Side-chain recognition between a minibinder and bacterial single-stranded DNA-binding protein

The surface that this binder covers on bacterial single-stranded DNA-binding protein is a patch of largely hydrophobic β-strand side chains, bordered by charged residues and joined by parts of an acidic, proline-rich C-terminal tail. The binder is a three-helix protein of 68 residues.

Target sequence: MSDYNRVIMMGRLTAKPELRYTPSGDAVTTLRLATSRRYKTKSGEDREDTCFIDASVWRKQAETCSEYLVKGQKVLVEGSLVMRQWETSSKEKRTNYEIQALRVLFMEKPRNASSASSDEKVSGGELPPPSEDEEEIPF

Starting binder sequence: GEYEDMKAFERMHIRVLILRALQGPLAAYRYFMREYNATDSSWIKEMVMINKDVFAELRRDAQEEANQ

Predicted complex (target, then binder):
């Protein structure tokens, strides 16, 4: 029934993500991503193109991202490309594209280690005992 | 070294994403567990721990699929 829309982007943060809350109390943060590609021109000069895009992250992941991540850290974001439209006070229509994050993976060790306080374990994820061929993950 | 471990971790997770999209979370989780148990890299295992919520979600979704 649904179409398919998925973006996978790996890049670095251009700013520390700040945690905020909607009026309904949902946690949200914005990851400001930069991805670059390097190439040589026909004359042999090194060039670099950079793509900037924002990713919206919600709820528990927003809290984790804002706690762990700082400017310059590398992440991988999986999500959907979404379009936002609005009118300015002067009635001009504006369009912007961003990623609505489904999952965020940290690709470097966090420079801020204070979040070792993941004290609340997710206890609802019990699995059957693993088969003898599988080693349990320690979380 | 560390650069090679970083690239291996990146490749592993991209494969997890593809398998999840094409075959579902159970197949992706089985692949993830095979790679996790096969690696000797302490760096990769630490990165899995740093990202434990992501992999725990995958495990939960795999369990749900298995129970269907």

At the outset, binder helices 1 and 3 lie against the strands around target Ile8, Met10, Leu105 and Phe106, while helices 2 and 3 meet the tail near target Ile137 and Phe139. Every structure and every change in binding described here is a prediction, and none has been measured. Each mutant is made from the running best, initially the starting design, and compared with it.

1. N37H, in helix 2, leaves predicted affinity about the same. Binder Asn37 rests against target Glu135, and the histidine rests against Glu136 instead. Trading one acidic neighbor for the next seems to offer nothing, and the mutation is not kept.

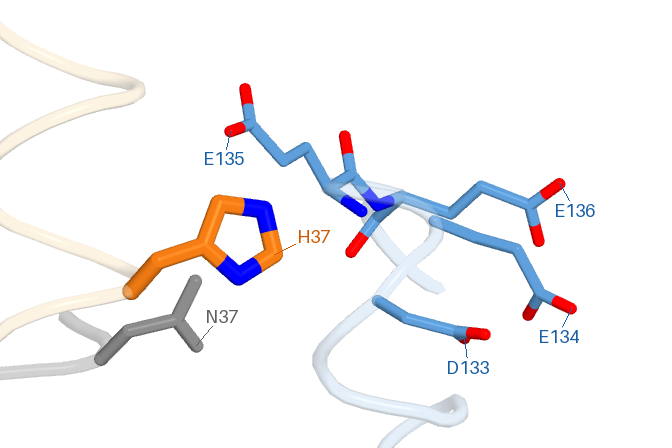
N37H beside target Asp133, Glu134, Glu135 and Glu136, with the old side chain in gray, the new one in orange and target residues in blue. Here and below, any dashes link polar atoms that lie close in one sampled model; some don't hold up in repeat predictions, and the text doesn't count them.

2. The helix 2 mutant M33D is predicted to bind about as tightly as the running best. Binder Met33 lies against target Ile137, whereas aspartate finds no steady partner. The binder shifts, and its Phe32, Val48 and Met49 also lose contacts with the tail, which suggests that these are worth little. Met33 stays.

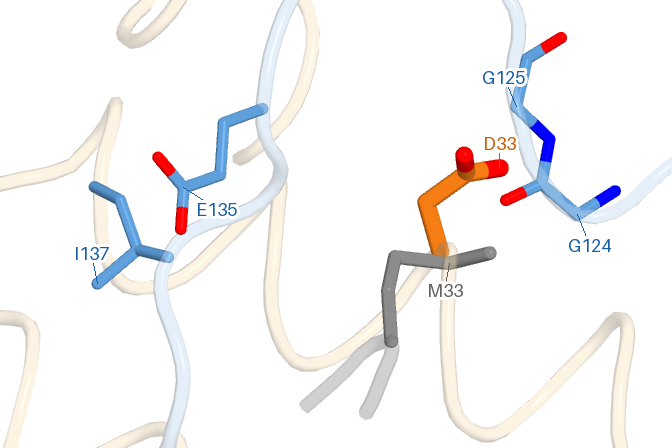
M33D with target Gly124, Gly125, Glu135 and Ile137.

3. With D53F, in helix 3, predicted affinity is essentially unchanged. Binder Asp53 only grazes target Lys60, and the phenylalanine makes no lasting contact as the binder repositions. The ring apparently has nowhere to bury itself, and the starting design remains the running best.

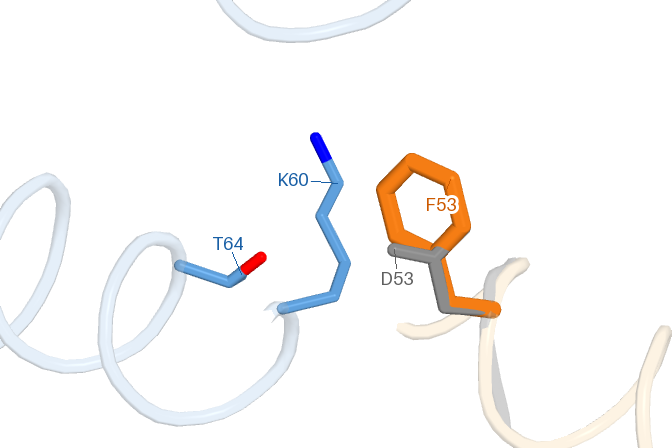
D53F near target Lys60 and Thr64, with the old binder laid onto the new pose.

4. F32Y adds a hydroxyl to a helix 2 ring, with no appreciable effect on predicted binding. Binder Phe32 touches target Ile137, but tyrosine has no stable contact. In the shifted complex, binder Arg30 reaches target Phe139 and binder Met49 moves from target Pro138 to Leu127. The tail appears to have several comparable arrangements, and the mutation is set aside.

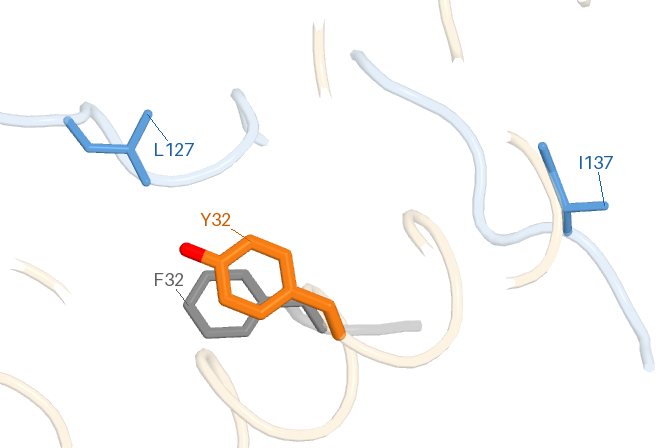
F32Y with target Leu127 and Ile137.

5. E10M, in helix 1, decreases predicted affinity. Binder Glu10 lies against target Met10 and Met107 and forms a salt bridge with Lys74. The new methionine touches target Met10 and Leu76 but cannot pair with the lysine. Losing the salt bridge probably outweighs the packing gained here and nearby, so glutamate is retained.

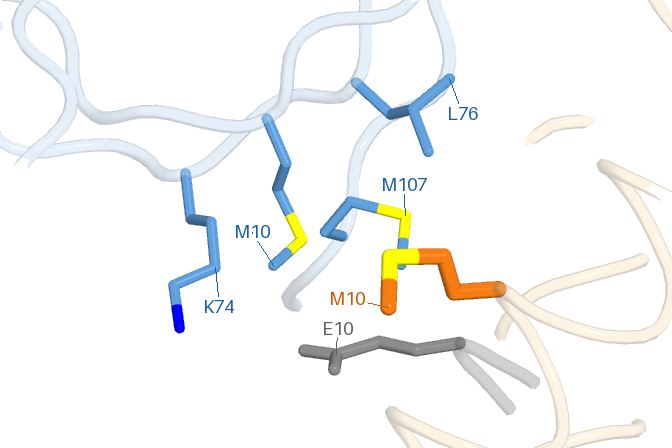
E10M among target Met10, Lys74, Leu76 and Met107.

6. Predicted affinity holds level with K52M, in helix 3. Like the lysine, methionine contacts target Phe139, and it also reaches Val122, while binder Phe32 gains a contact with Phe139. Extra hydrophobic contact with the tail brings no evident benefit, and the mutation is not adopted.

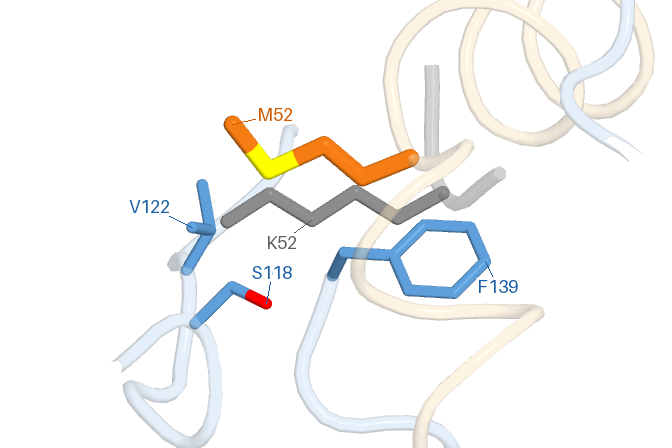
K52M with target Ser118, Val122 and Phe139.

7. The helix 1 mutant L17K is predicted to bind far more weakly. Binder Leu17 sits against target Ile8. Lysine preserves that contact and even forms a salt bridge with target Glu78, but it brings its positive charge close to target Arg103. Repulsion, together with the cost of stripping water from a charge at a partly nonpolar site, probably overwhelms the new ion pair. Leu17 stays.

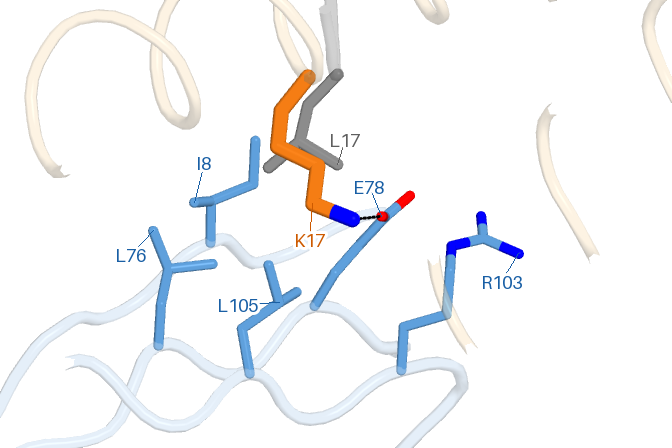
L17K among target Ile8, Leu76, Glu78, Arg103 and Leu105.

8. Q63I, near the end of helix 3, makes little difference to predicted binding. Binder Gln63 just brushes target Pro128, and after a shift of the binder the isoleucine has no consistent partner. There seems to be little to lose or gain, and the running best is unchanged.

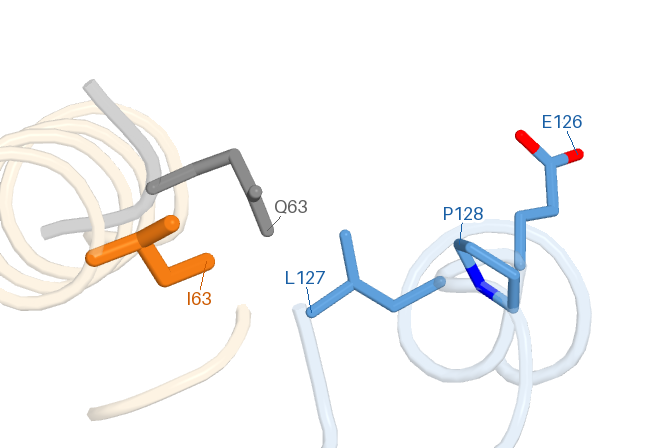
Q63I near target Glu126, Leu127 and Pro128.

9. N37Q lengthens a helix 2 amide side chain, and predicted affinity stays where it was. Glutamine gives up the asparagine's contact with target Glu135 without finding another. Taken with N37H, this suggests that binder position 37 contributes little. The mutation is dropped.

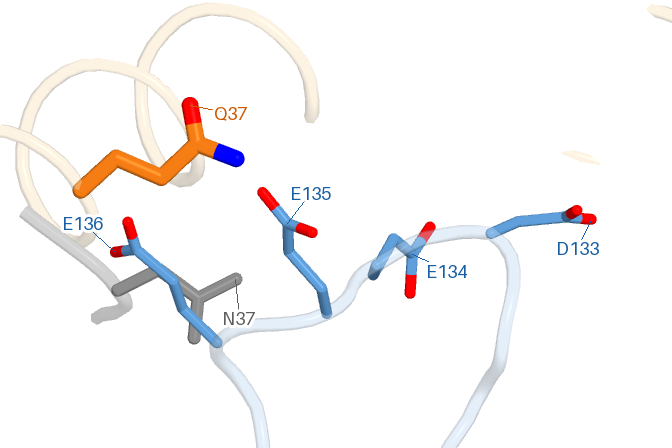
N37Q beside target Asp133, Glu134, Glu135 and Glu136.

10. With N51M, in helix 3, predicted affinity decreases sharply. Binder Asn51 fits against target Leu105 and Phe106 and hydrogen-bonds to the Phe106 backbone. The mutant cannot be placed on the target with confidence, so its contacts are unknown. Methionine lacks the side-chain amide, and a reasonable inference is that this hydrogen bond helps fix the binder against the strand. Asn51 is retained.

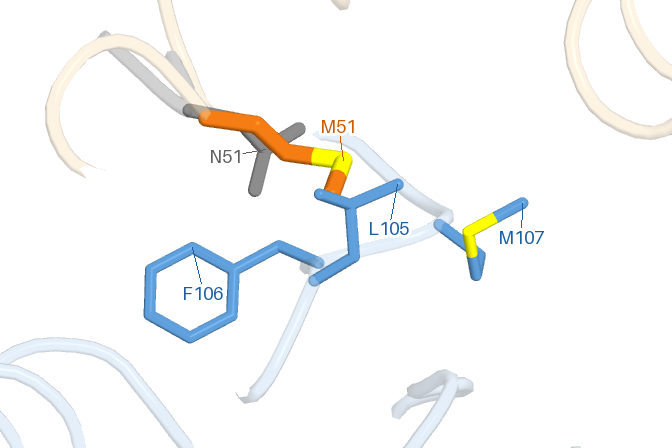
N51M laid onto the earlier design's pose, with target Leu105, Phe106 and Met107.

11. The helix 3 mutant F55I is predicted to bind more tightly. Binder Phe55 touches target Leu105 and Phe139, whereas the smaller isoleucine touches Leu127. The binder resettles, bringing its Ile14 against target Leu76 and its Leu17 against target Glu78, while giving up contacts with Met107 and the tip of the tail. Removing the ring may let helix 1 sit better on the strands. This mutant becomes the running best.

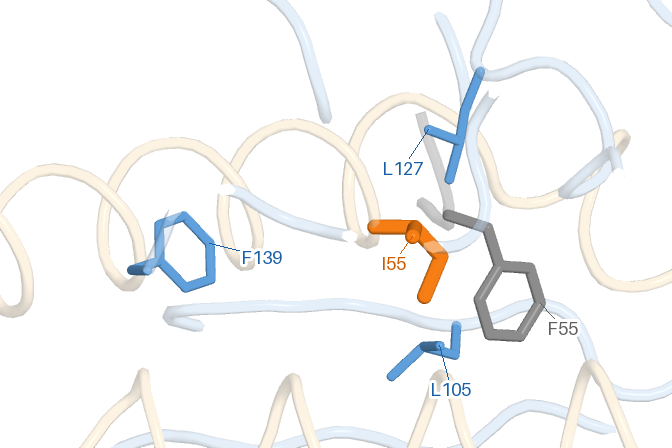
F55I with target Leu105, Leu127 and Phe139.

12. A21S, in helix 1, increases predicted affinity. Binder Ala21 scarcely reaches target Tyr4, but serine forms a hydrogen bond with it. Binder Leu17 also gains contact with target Leu105, while binder Ile55 leaves target Leu127. A hydrogen bond added with very little bulk is the likely benefit. The running best now carries F55I and A21S.

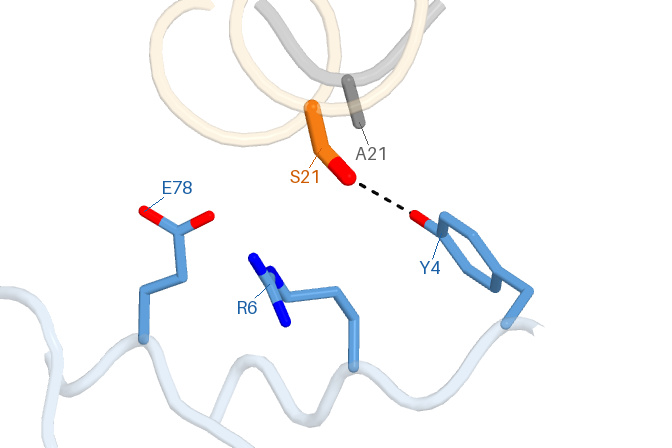
A21S near target Tyr4, Arg6 and Glu78.

13. E10D shortens an acidic side chain in helix 1, and the mutant is predicted to bind more weakly. Aspartate keeps both the contact with target Met10 and the salt bridge with Lys74, so the local contacts do not explain the loss. The binder does shift, and its Leu17 parts from target Leu105. Together with E10M, this suggests that the site needs glutamate's reach as well as its charge. Glu10 stays.

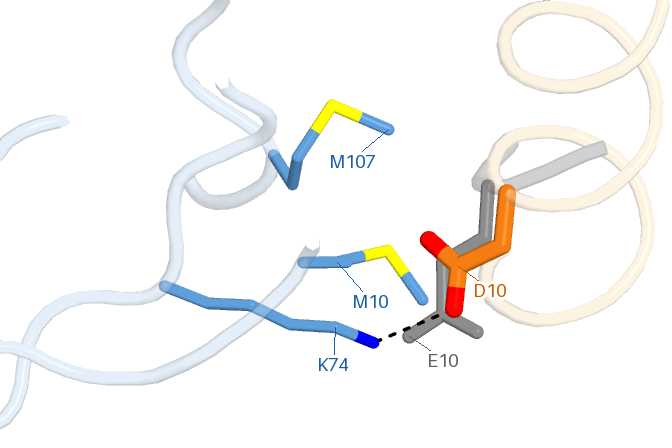
E10D with target Met10, Lys74 and Met107.

14. Y29H, in helix 2, produces no clear change in predicted affinity. Binder Tyr29 lies against target Ile137, which histidine only skims. As the binder moves, its Val54 and Leu58 meet target Arg103, while other contacts lapse, including a salt bridge from binder Asp53 to target Lys60. Gains and losses may cancel, and the mutation is not carried forward.

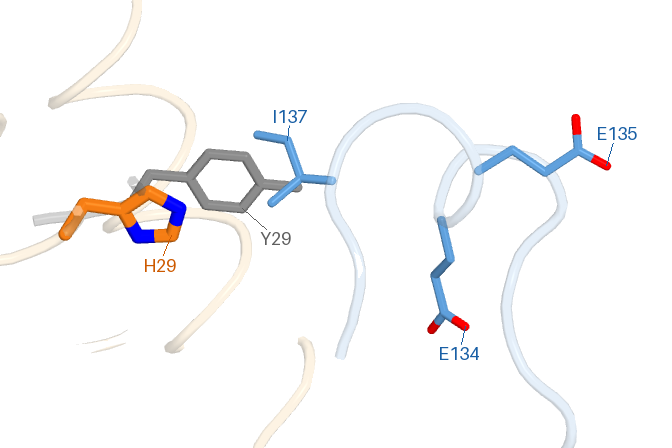
Y29H beside target Glu134, Glu135 and Ile137.

15. H13K, in helix 1, brings a large decrease in predicted affinity. Binder His13 contacts target Leu105, and lysine extends across both Leu105 and Met107. The binder is displaced, and its Leu17 loses touch with Leu105. A long, charged side chain is probably costly on this hydrophobic patch, even though it touches more of it. The mutation is discarded.

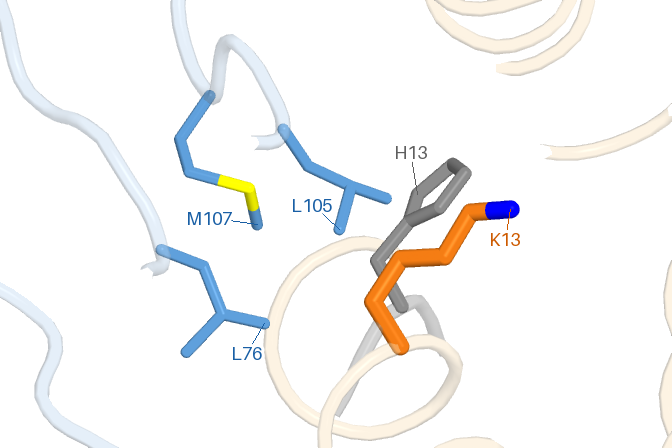
H13K with target Leu76, Leu105 and Met107.

16. With H13S, at the same position, the binder is predicted to bind more tightly. Where histidine leans on target Leu105, serine makes only glancing contact with Leu76, Leu105 and Met107. The binder adjusts, and its Leu26 reaches target Phe139. Direct contacts do not account for the gain, but the comparison with histidine and lysine suggests that a small, uncharged residue avoids crowding a bulky polar group against the patch. H13S joins the running best.

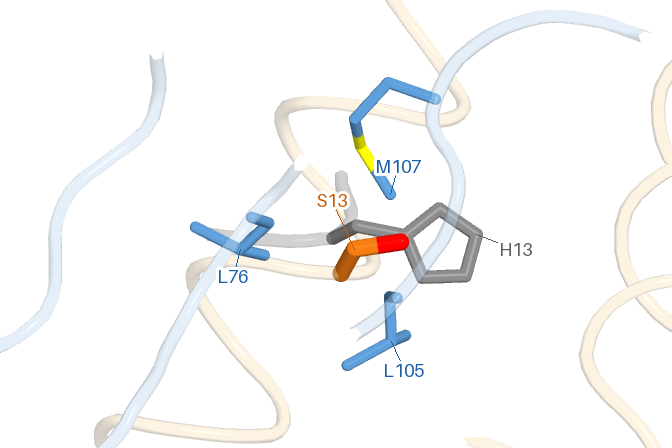
H13S with target Leu76, Leu105 and Met107.

17. M33I, in helix 2, leaves predicted binding much as it was. In the running best, binder Met33 no longer has a steady target contact. Isoleucine lightly touches target Pro130, and binder Leu26 separates from target Phe139. As with M33D, the position appears tolerant, and the mutation is not kept.

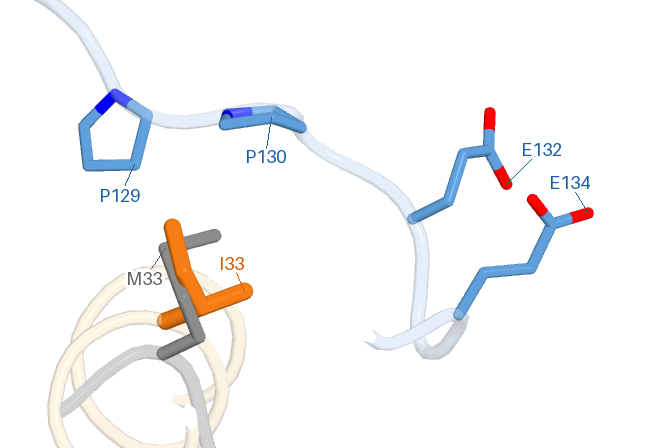
M33I near target Pro129, Pro130, Glu132 and Glu134.

The best design overall combines H13S, A21S and F55I. It is predicted to bind far more tightly than the starting design, and its interface is modelled with confidence.

Final binder sequence: GEYEDMKAFERMSIRVLILRSLQGPLAAYRYFMREYNATDSSWIKEMVMINKDVIAELRRDAQEEANQ

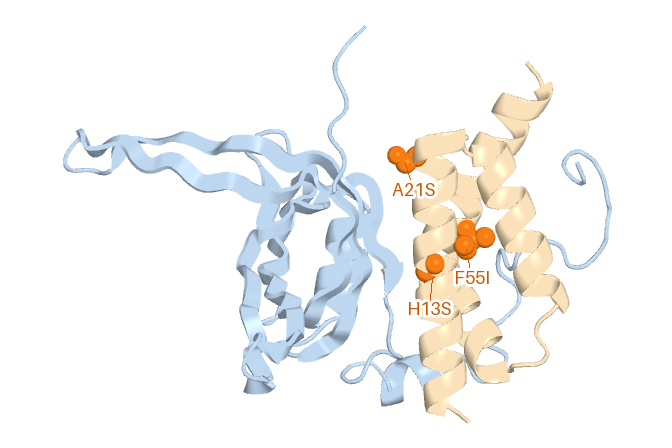
The whole final complex, with the target in pale blue, the binder in pale orange and the side chains that differ from the start as orange spheres.

The predictions favor a binder that fits closely against the target's strands through helices 1 and 3. On helix 1, they favor glutamate at position 10 to pair with target Lys74, and a small neutral residue such as serine at 13. Leucine at 17 covers target Ile8, Leu76 and Leu105, and serine at 21 hydrogen-bonds to target Tyr4. On helix 3, they favor asparagine at 51 for the backbone of target Phe106, and isoleucine over phenylalanine at 55. Binder Met47, Ile50 and Val54 add packing, and binder Glu46, Asp53 and Glu57 pair with target Lys109, Lys60 and Arg103, although the importance of these contacts is not established.

The changes to avoid, by these predictions, are lysine at binder position 13 or 17, a shorter or uncharged side chain at 10, and loss of the amide at 51. Mutations facing the tail, at binder positions 29, 32, 33, 37, 52 and 63, leave predicted affinity about the same. What this target appears to reward is a match of size, charge and hydrogen bonding on and beside its strands.